Binder design against an archaeal XRE family transcriptional regulator

The target was an XRE family transcriptional regulator from Archaea.

Target sequence: MTGIEIYPPGSVFWTMTHYEVAFKLQHECPYNAFSTKYPSVIISHWCNWSRDVLEIAHKDLENQTVIKSIRDLVSQLGTKVIRKSQAMSNLQVVLQHCACDKLPPPTLPVIERRNCLEIQPAVYTGGWEWYRVVAFSERDLRSLFKDLDKDCIVEIMSKRAVSDESVRETFPVSTATLLGKLTGRQLQALVVALDNGYYNIPRTATAGEIAQRLRVPRTSFVDHLRKGENKVLQGIGPYLRLKPAEI

Starting minibinder sequence: SKEELESLEKALEFMRKLMKEFDLNAAEFKKKIRERVEKTGNPALSEFFDQLSNQVEAEFKGSSPVSDIMIKMFIAKNFYNYLKFMVHLEKQ

This is the structural model for those sequences.
Amino acid sequence: MTGIEIYPPGSVFWTMTHYEVAFKLQHECPYNAFSTKYPSVIISHWCNWSRDVLEIAHKDLENQTVIKSIRDLVSQLGTKVIRKSQAMSNLQVVLQHCACDKLPPPTLPVIERRNCLEIQPAVYTGGWEWYRVVAFSERDLRSLFKDLDKDCIVEIMSKRAVSDESVRETFPVSTATLLGKLTGRQLQALVVALDNGYYNIPRTATAGEIAQRLRVPRTSFVDHLRKGENKVLQGIGPYLRLKPAEI
Amino acid sequence: SKEELESLEKALEFMRKLMKEFDLNAAEFKKKIRERVEKTGNPALSEFFDQLSNQVEAEFKGSSPVSDIMIKMFIAKNFYNYLKFMVHLEKQ
Repeated sequence: MTGIEIYPPGSVFWTMTHYEVAFKLQHECPYNAFSTKYPSVIISHWCNWSRDVLEIAHKDLENQTVIKSIRDLVSQLGTKVIRKSQAMSNLQVVLQHCACDKLPPPTLPVIERRNCLEIQPAVYTGGWEWYRVVAFSERDLRSLFKDLDKDCIVEIMSKRAVSDESVRETFPVSTATLLGKLTGRQLQALVVALDNGYYNIPRTATAGEIAQRLRVPRTSFVDHLRKGENKVLQGIGPYLRLKPAEI
Repeated sequence: SKEELESLEKALEFMRKLMKEFDLNAAEFKKKIRERVEKTGNPALSEFFDQLSNQVEAEFKGSSPVSDIMIKMFIAKNFYNYLKFMVHLEKQ
């Protein structure tokens, strides 16, 4: 299992290696206290240096309990909710301002100061904060973790080398980008399967029944479906690896 | 080059200021970025911004009451990160 550093022939510059790193950290903050108190809640966090957006997945809490608890959390953060959207077990909120100017600074300004790229969202769950970053050098990574270790318990979950081309691919801009390798037939198969209950539990349509309705060979439909499933799972795999199992 | 690096660094600073203008709608937000990108004369920035904008809008348009804010945040953050990457490459 050694030699994973071998690049294909024709690579131009080995010295342009960047690193994609996933890590989690723990420190005292209102988010830590909240996610410890409600361990089934998962908060996704986006920040643009002015506003925060939180997406709160809360399967084990009633909507009104989550709304009240989030307002209490946001008050502890020194800001307020200016917009919200509630769906079943999913609450989205926009915060009036982020905490990026506070001292001691929160994690995002530290990432920025060490010239790393944060790949949003950050995820808050179970008393931990989960981050993905791209660092342009191992020196930048060492500097980042040296700063974080001063005030946080930090655990590196993964570190892999990425090329310049791969860094561009770490900027997913939509679901279409994450699923961009699907052929039209693979996409059609997935959508039809979803719409006809193939993925329901219990299943309400078989692949054979759907293929018959589409007037295509069953084996062809199943092949497109299997390849489509593979591409979707491969596309979201990195995000699945960041979240803790909740079994 | 020095000229390209200076242009990219000015675009970075512009983006940090623009992201604080949270009352702009997504169309106005994109227009200000496009005008700035055109000043750089950098076709790679223009191509990336157009691709980013089109993809983000296709994903989020009309999906929820917060989708306009999500559109702006995704465009802003990803374009800012791309600019940081471009600055890094130019310094090498």

All structures were computed, and every gain, loss or neutral effect described here is an estimate rather than a measurement.

In step 1, p.Lys77Arg/p.Leu89Lys was a predicted gain for binding. Both sites lay in binder helix 4. Arg77 stayed against target Gln120, though in this model it lacked the lysine's salt bridge to target Glu118. Leu89 had only grazed target Met16 and Asp164, whereas Lys89 formed a salt bridge with that aspartate. A positive charge plausibly suited the acidic neighbor, but neither mutation was tested alone. This design became the parent, the best design so far and the base for further mutations.

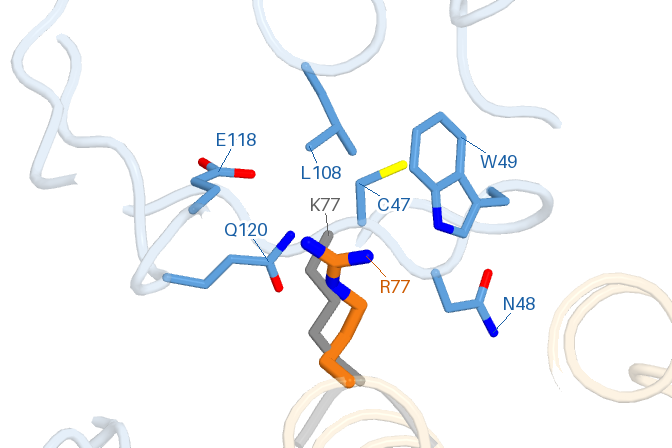
The p.Lys77Arg site, with the old side chain in gray, the new one in orange and target residues, including Glu118 and Gln120, in blue. In every panel, a dashed line is a polar contact in that particular model; a bond that most other predictions lack is treated as absent in the text.

With p.Gln92Asn in step 2, binding was expected to be comparable. The binder's loop glutamine had merely brushed target Thr15 and Met16, and the shorter asparagine made no lasting contact, so there was probably little to lose. The parent stayed.

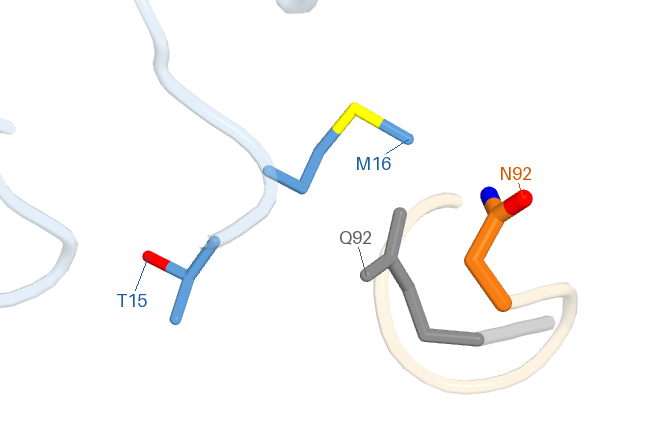
The p.Gln92Asn site with target Thr15 and Met16.

In step 3, p.Leu52Ala/p.Glu59Leu left the binder's predicted hold looser. In binder helix 3, Leu52 had rested on target Phe171, while Glu59 had met target Thr177 and formed a salt bridge with Lys181. Neither replacement kept a stable contact, and binder Phe60 also left Thr177. The loss of hydrophobic bulk, of the charge pair or of both could have been responsible. The pair was dropped.

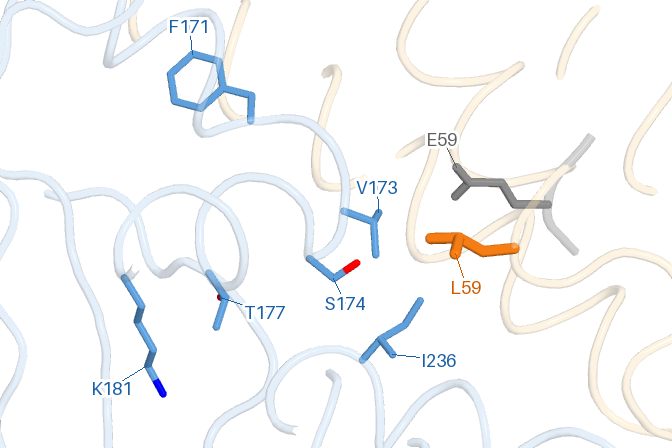
The p.Glu59Leu site with target Thr177 and Lys181.

The step 4 binder, bearing p.Phe22Gln/p.Val66Tyr/p.Asn78Phe, was predicted to stick worse than the parent. Its loop residue Gln22 added hydrogen bonds to target Ser50 and Arg51. In helix 4, Phe78 extended the asparagine's contact with target Phe171 to Thr170 and Pro172. Tyr66, however, gave up the valine's contacts with target Gln92 and Val94, lying instead along target Arg83, Lys84 and Ser85, and binder Glu59 lost its salt bridge. The larger rings may have disturbed the fit. None of these mutations was kept.

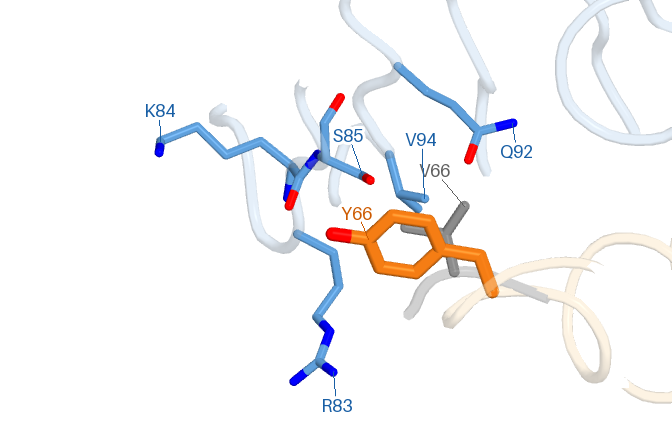
The p.Val66Tyr site with target Arg83, Lys84, Ser85, Gln92 and Val94.

In step 5, p.Pro65Asp/p.Phe74Met/p.His88Met was computed to be binding-neutral. At binder loop position 65, a backbone hydrogen bond moved from target Arg83 to Ser85. In helix 4, Met74 preserved the contact with target Trp46, and Met88 preserved that with target Phe136 while adding Asn115. Flexible methionines apparently could stand in for rings beside these aromatic residues. The parent was unchanged.

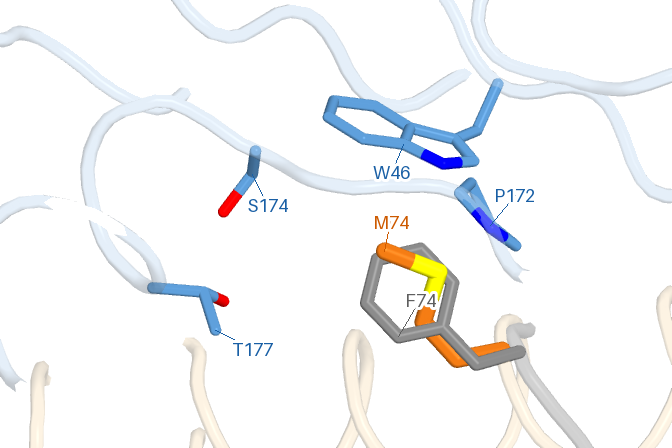
The p.Phe74Met site with target Trp46, Pro172 and Ser174.

Once p.Phe22Thr was made in step 6, binding was likely to be better. Threonine touched target Arg51 as phenylalanine had, and nearby binder Met19 gained a backbone hydrogen bond to target Ser50. A smaller, more polar residue may have let the binder loop settle against this polar target loop. That apparently outweighed lost contacts with target Thr177 and Gln92, and the design became the parent.

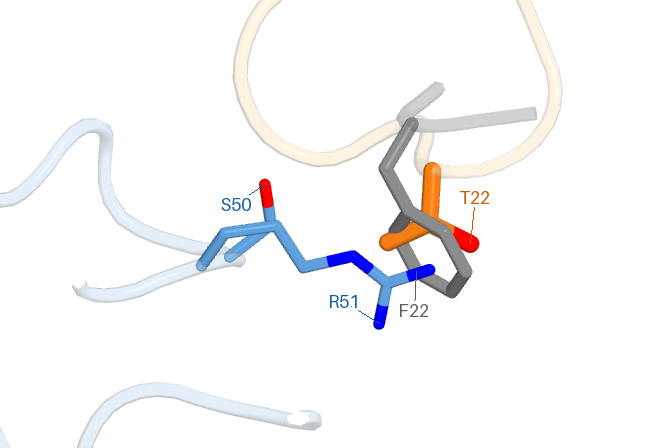
The p.Phe22Thr site with target Ser50 and Arg51.

In step 7, p.Ile69Val/p.Met70Leu/p.Lys84Arg loosened the modelled hold on the target. Within binder helix 4, Val69 retained the isoleucine's contacts with target Arg83 and Val94, while Leu70 kept target Val53 but lost Trp46. Arg84 hydrogen-bonded to the backbone of target Glu112 and Cys116 but lacked the lysine's salt bridge to Glu112. Either loss might have mattered, and the set was discarded.

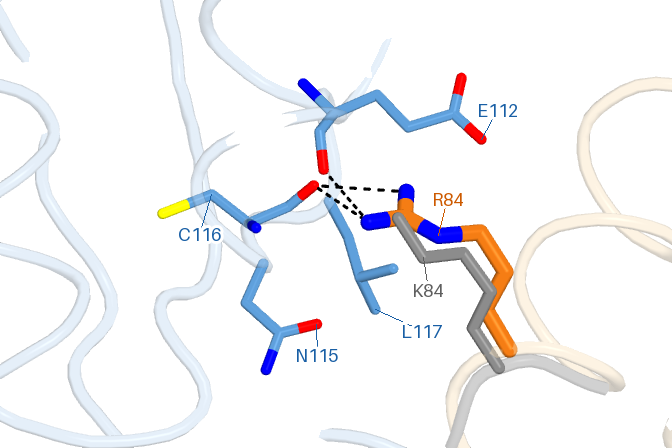
The p.Lys84Arg site with target Glu112, Cys116 and Leu117.

The binder carrying p.Lys84Arg/p.Gln92Asn in step 8 was expected to stick less well than the parent. Binder position 92 had no stable contact before or after, and its mutation had been neutral on the earlier parent, which pointed to Arg84. This time the arginine did form the salt bridge to target Glu112, so a missing charge pair could not explain both results. Its bulkier tip may have fitted less well than lysine's, and binder Met19 also lost its bond to target Ser50. The parent was retained.

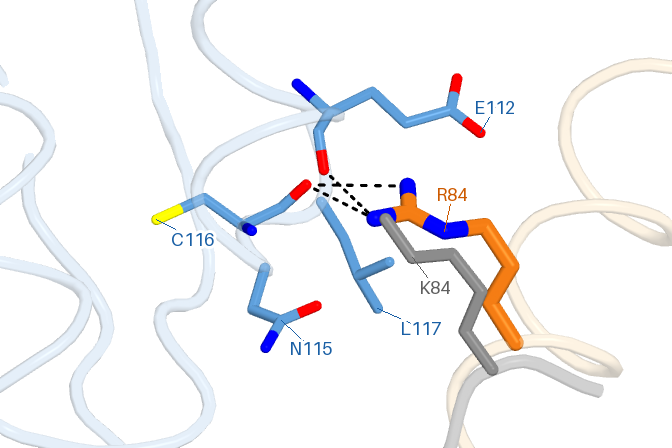
The p.Lys84Arg site beside target Glu112, Asn115, Cys116 and Leu117.

In step 9, p.Asp68Glu/p.Met70Leu/p.Met73Ile was neutral for predicted binding. In binder helix 4, position 68 stayed clear of the target, and Leu70 again lost target Trp46. Ile73 kept target Trp46, Asn48 and Val53 but not the methionine's reach to Cys47 and Arg51. This strand surface seemed to tolerate branched hydrophobic residues, making Leu70 a less likely cause of the step 7 loss. The set was not carried forward.

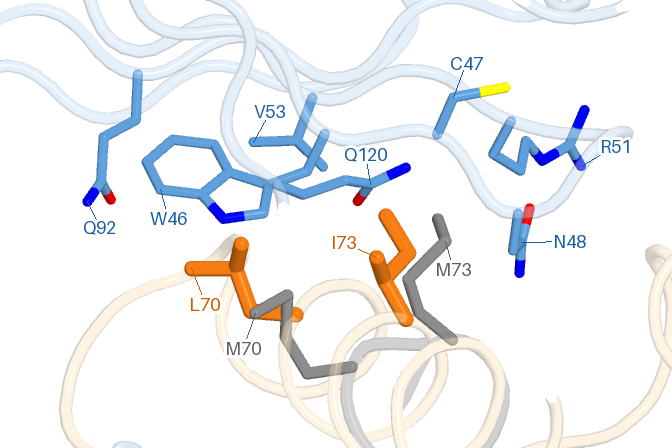
The p.Met73Ile and p.Met70Leu sites with target Trp46, Cys47, Asn48, Arg51 and Val53.

With p.Met73Val alone in step 10, binding was likely to be comparable. The binder's shorter valine touched only target Trp46 and Asn48, suggesting that methionine's longer reach was dispensable. The parent stayed.

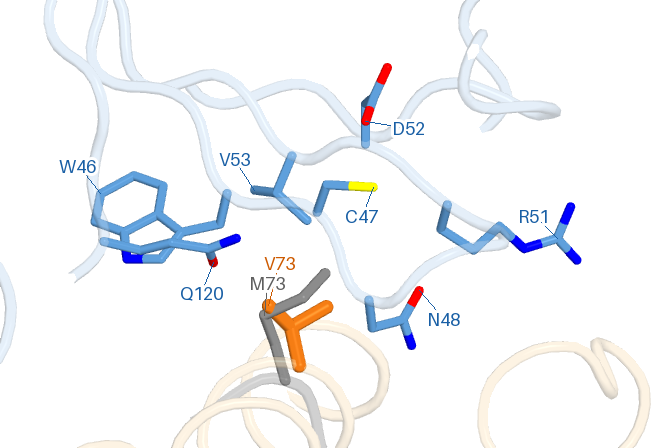
The p.Met73Val site with target Trp46, Asn48 and Val53.

In step 11, p.Gln55Asn/p.Phe74His left the predicted hold as it was. Asn55, in binder helix 3, lost only a marginal contact with target Phe171. His74 still lay against target Trp46 and added a hydrogen bond to it, perhaps offsetting the lower hydrophobicity of its ring. Neither mutation was adopted.

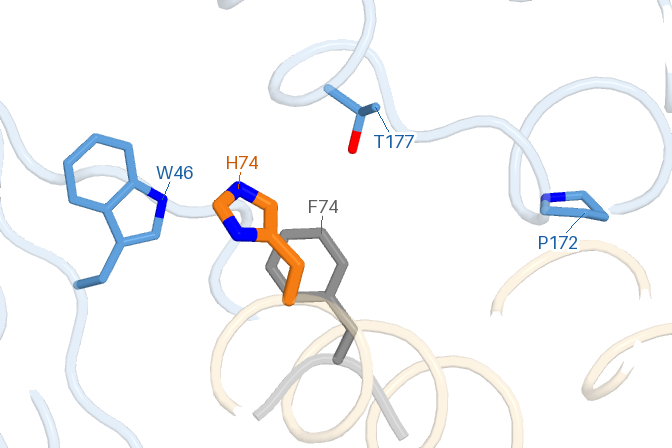
The p.Phe74His site with target Trp46.

The step 12 binder, with p.Thr22Tyr/p.Gln55Val/p.Arg77Tyr, was predicted to stick far worse than the parent. Tyr22 hydrogen-bonded to target Ser50, but binder Met19 lost its own bond there. Val55 met target Pro238, Tyr239 and Leu242 instead of Phe171. Tyr77 replaced the salt bridge that Arg77 made to target Glu118 in this parent with a bond to that residue's backbone. Restoring a ring at 22 and removing the charge at 77 were both plausible costs, though neither was isolated. The set was dropped.

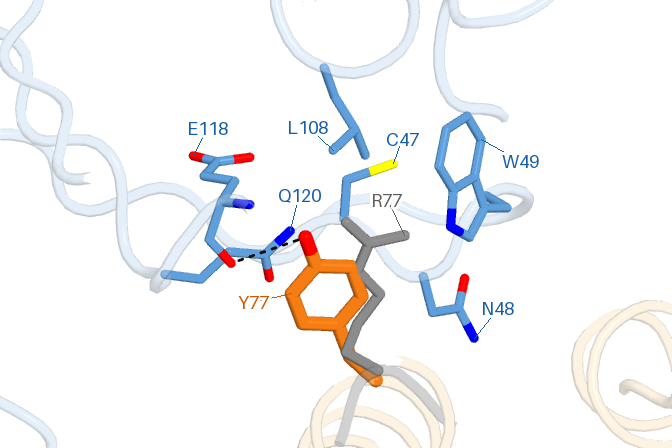
The p.Arg77Tyr site with target Glu118 and Gln120.

In step 13, p.Phe85Val was estimated to be binding-neutral. Valine, in binder helix 4, reached the same target residues as phenylalanine, namely Phe136, Asp164 and Val167, so a ring seemed unnecessary. Binder Arg77 lost its salt bridge here without a net penalty, cautioning against blaming step 12 on that contact alone. The parent was unchanged.

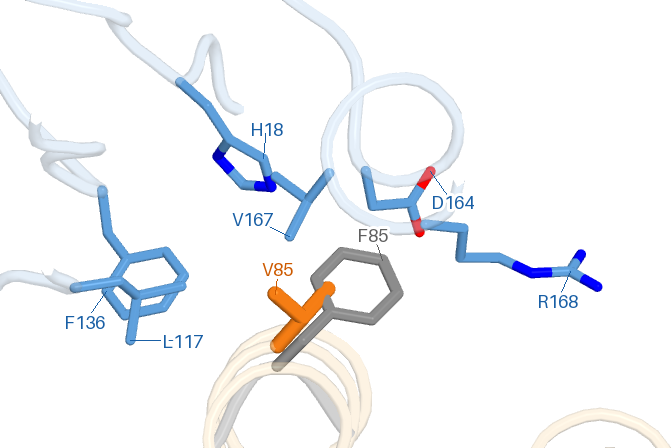
The p.Phe85Val site with target Phe136, Asp164 and Val167.

With p.Val66Ile/p.Met73Phe in step 14, binding was expected to be poorer. Binder Ile66, like the earlier tyrosine, lost target Gln92 and Val94. Phe73 kept the methionine's contacts and added target Asp52, but binder Thr22, Met70 and Arg77 lost interactions with target Arg51, Trp46 and Glu118, respectively. Extra bulk at either site may have shifted helix 4 on the strands. The pair was discarded.

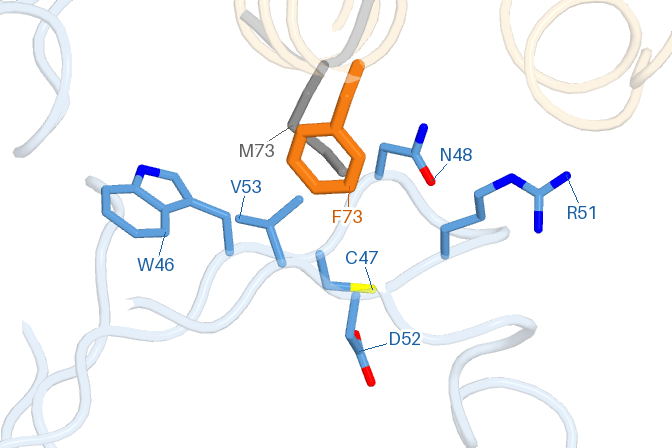
The p.Met73Phe site with target Trp46, Asn48, Arg51, Asp52 and Val53.

In step 15, p.Ile69Val/p.Met73Ile/p.Gln92Asn tightened the predicted hold. Binder Val69 kept target Val94 and exchanged Arg83 for Arg51 and Val53. Ile73 retained target Trp46, Cys47, Asn48 and Val53, while binder Asn92 made no lasting contact. Each mutation had appeared earlier without a gain, so the compact residues at 69 and 73 may have fitted best together, although the contacts did not establish this. The design became the parent.

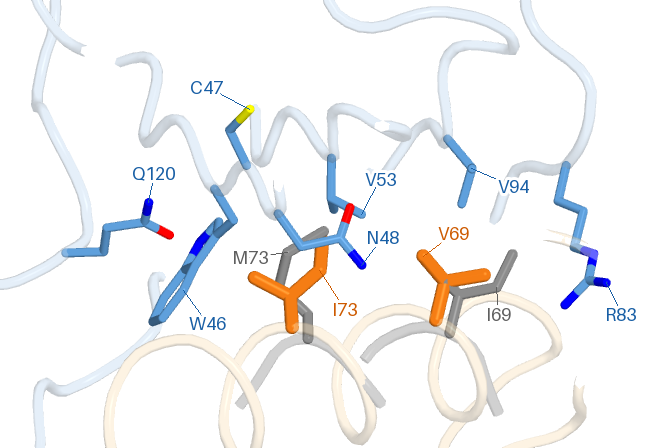
The p.Met73Ile and p.Ile69Val sites with target Trp46, Cys47, Asn48, Val53 and Val94.

The binder bearing p.Ser64Asn/p.Met70Leu/p.Phe74Ile in step 16 was modelled to stick about as well as the parent. Its loop residue Asn64 turned glancing contacts into packing against target Ser85 and a hydrogen bond to target Gln92. Leu70 kept target Trp46 and Val53, but Ile74 only skimmed Trp46. These changes may have cancelled, and the parent stayed.

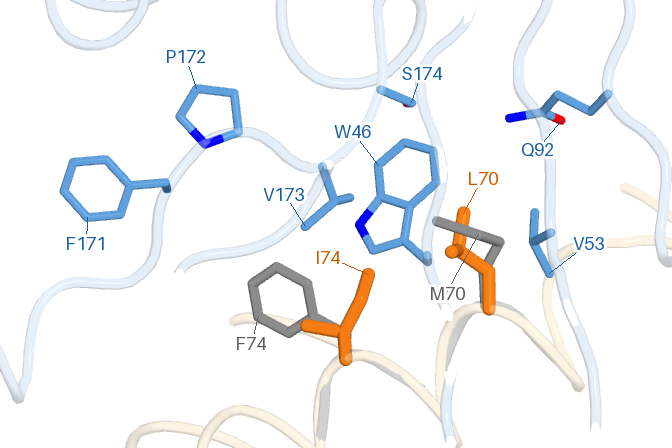
The p.Met70Leu and p.Phe74Ile sites with target Trp46 and Val53.

The best design was that of step 15, carrying p.Phe22Thr/p.Ile69Val/p.Met73Ile/p.Lys77Arg/p.Leu89Lys/p.Gln92Asn. It was predicted to bind far better than the start, with a confidently modelled interface.

Final minibinder sequence: SKEELESLEKALEFMRKLMKETDLNAAEFKKKIRERVEKTGNPALSEFFDQLSNQVEAEFKGSSPVSDVMIKIFIARNFYNYLKFMVHKEKN

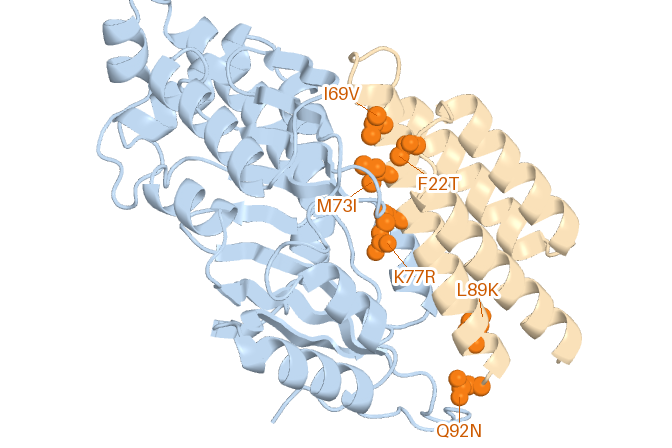
The final complex, with the target in pale blue, the binder in pale orange and side chains that differ from the start as orange spheres.

The predictions favored an interface carried by binder helix 4. Compact hydrophobic residues, Val66, Val69 and Ile73, together with Met70, covered the target strands around Trp46, Val53 and Val94. Further along, binder Arg77 paired with target Glu118, Tyr80 and Lys84 engaged target Glu112, and Asn81 bonded to the Glu118 backbone, although the roles of Tyr80 and Asn81 were never tested by mutation. Binder positions 74, 85 and 88 met aromatic target residues but tolerated some substitution. Lys89 arrived with a gain, yet its salt bridge was not among the final contacts. Outside that helix, the predictions favored a small threonine at binder position 22 beside target Arg51, and keeping Leu52 and Glu59, the latter opposite target Lys181. They disfavored designs with arginine at 84, larger residues at 66, aromatic rings at 22 or 73, or tyrosine at 77, though most of these were tested only in combination.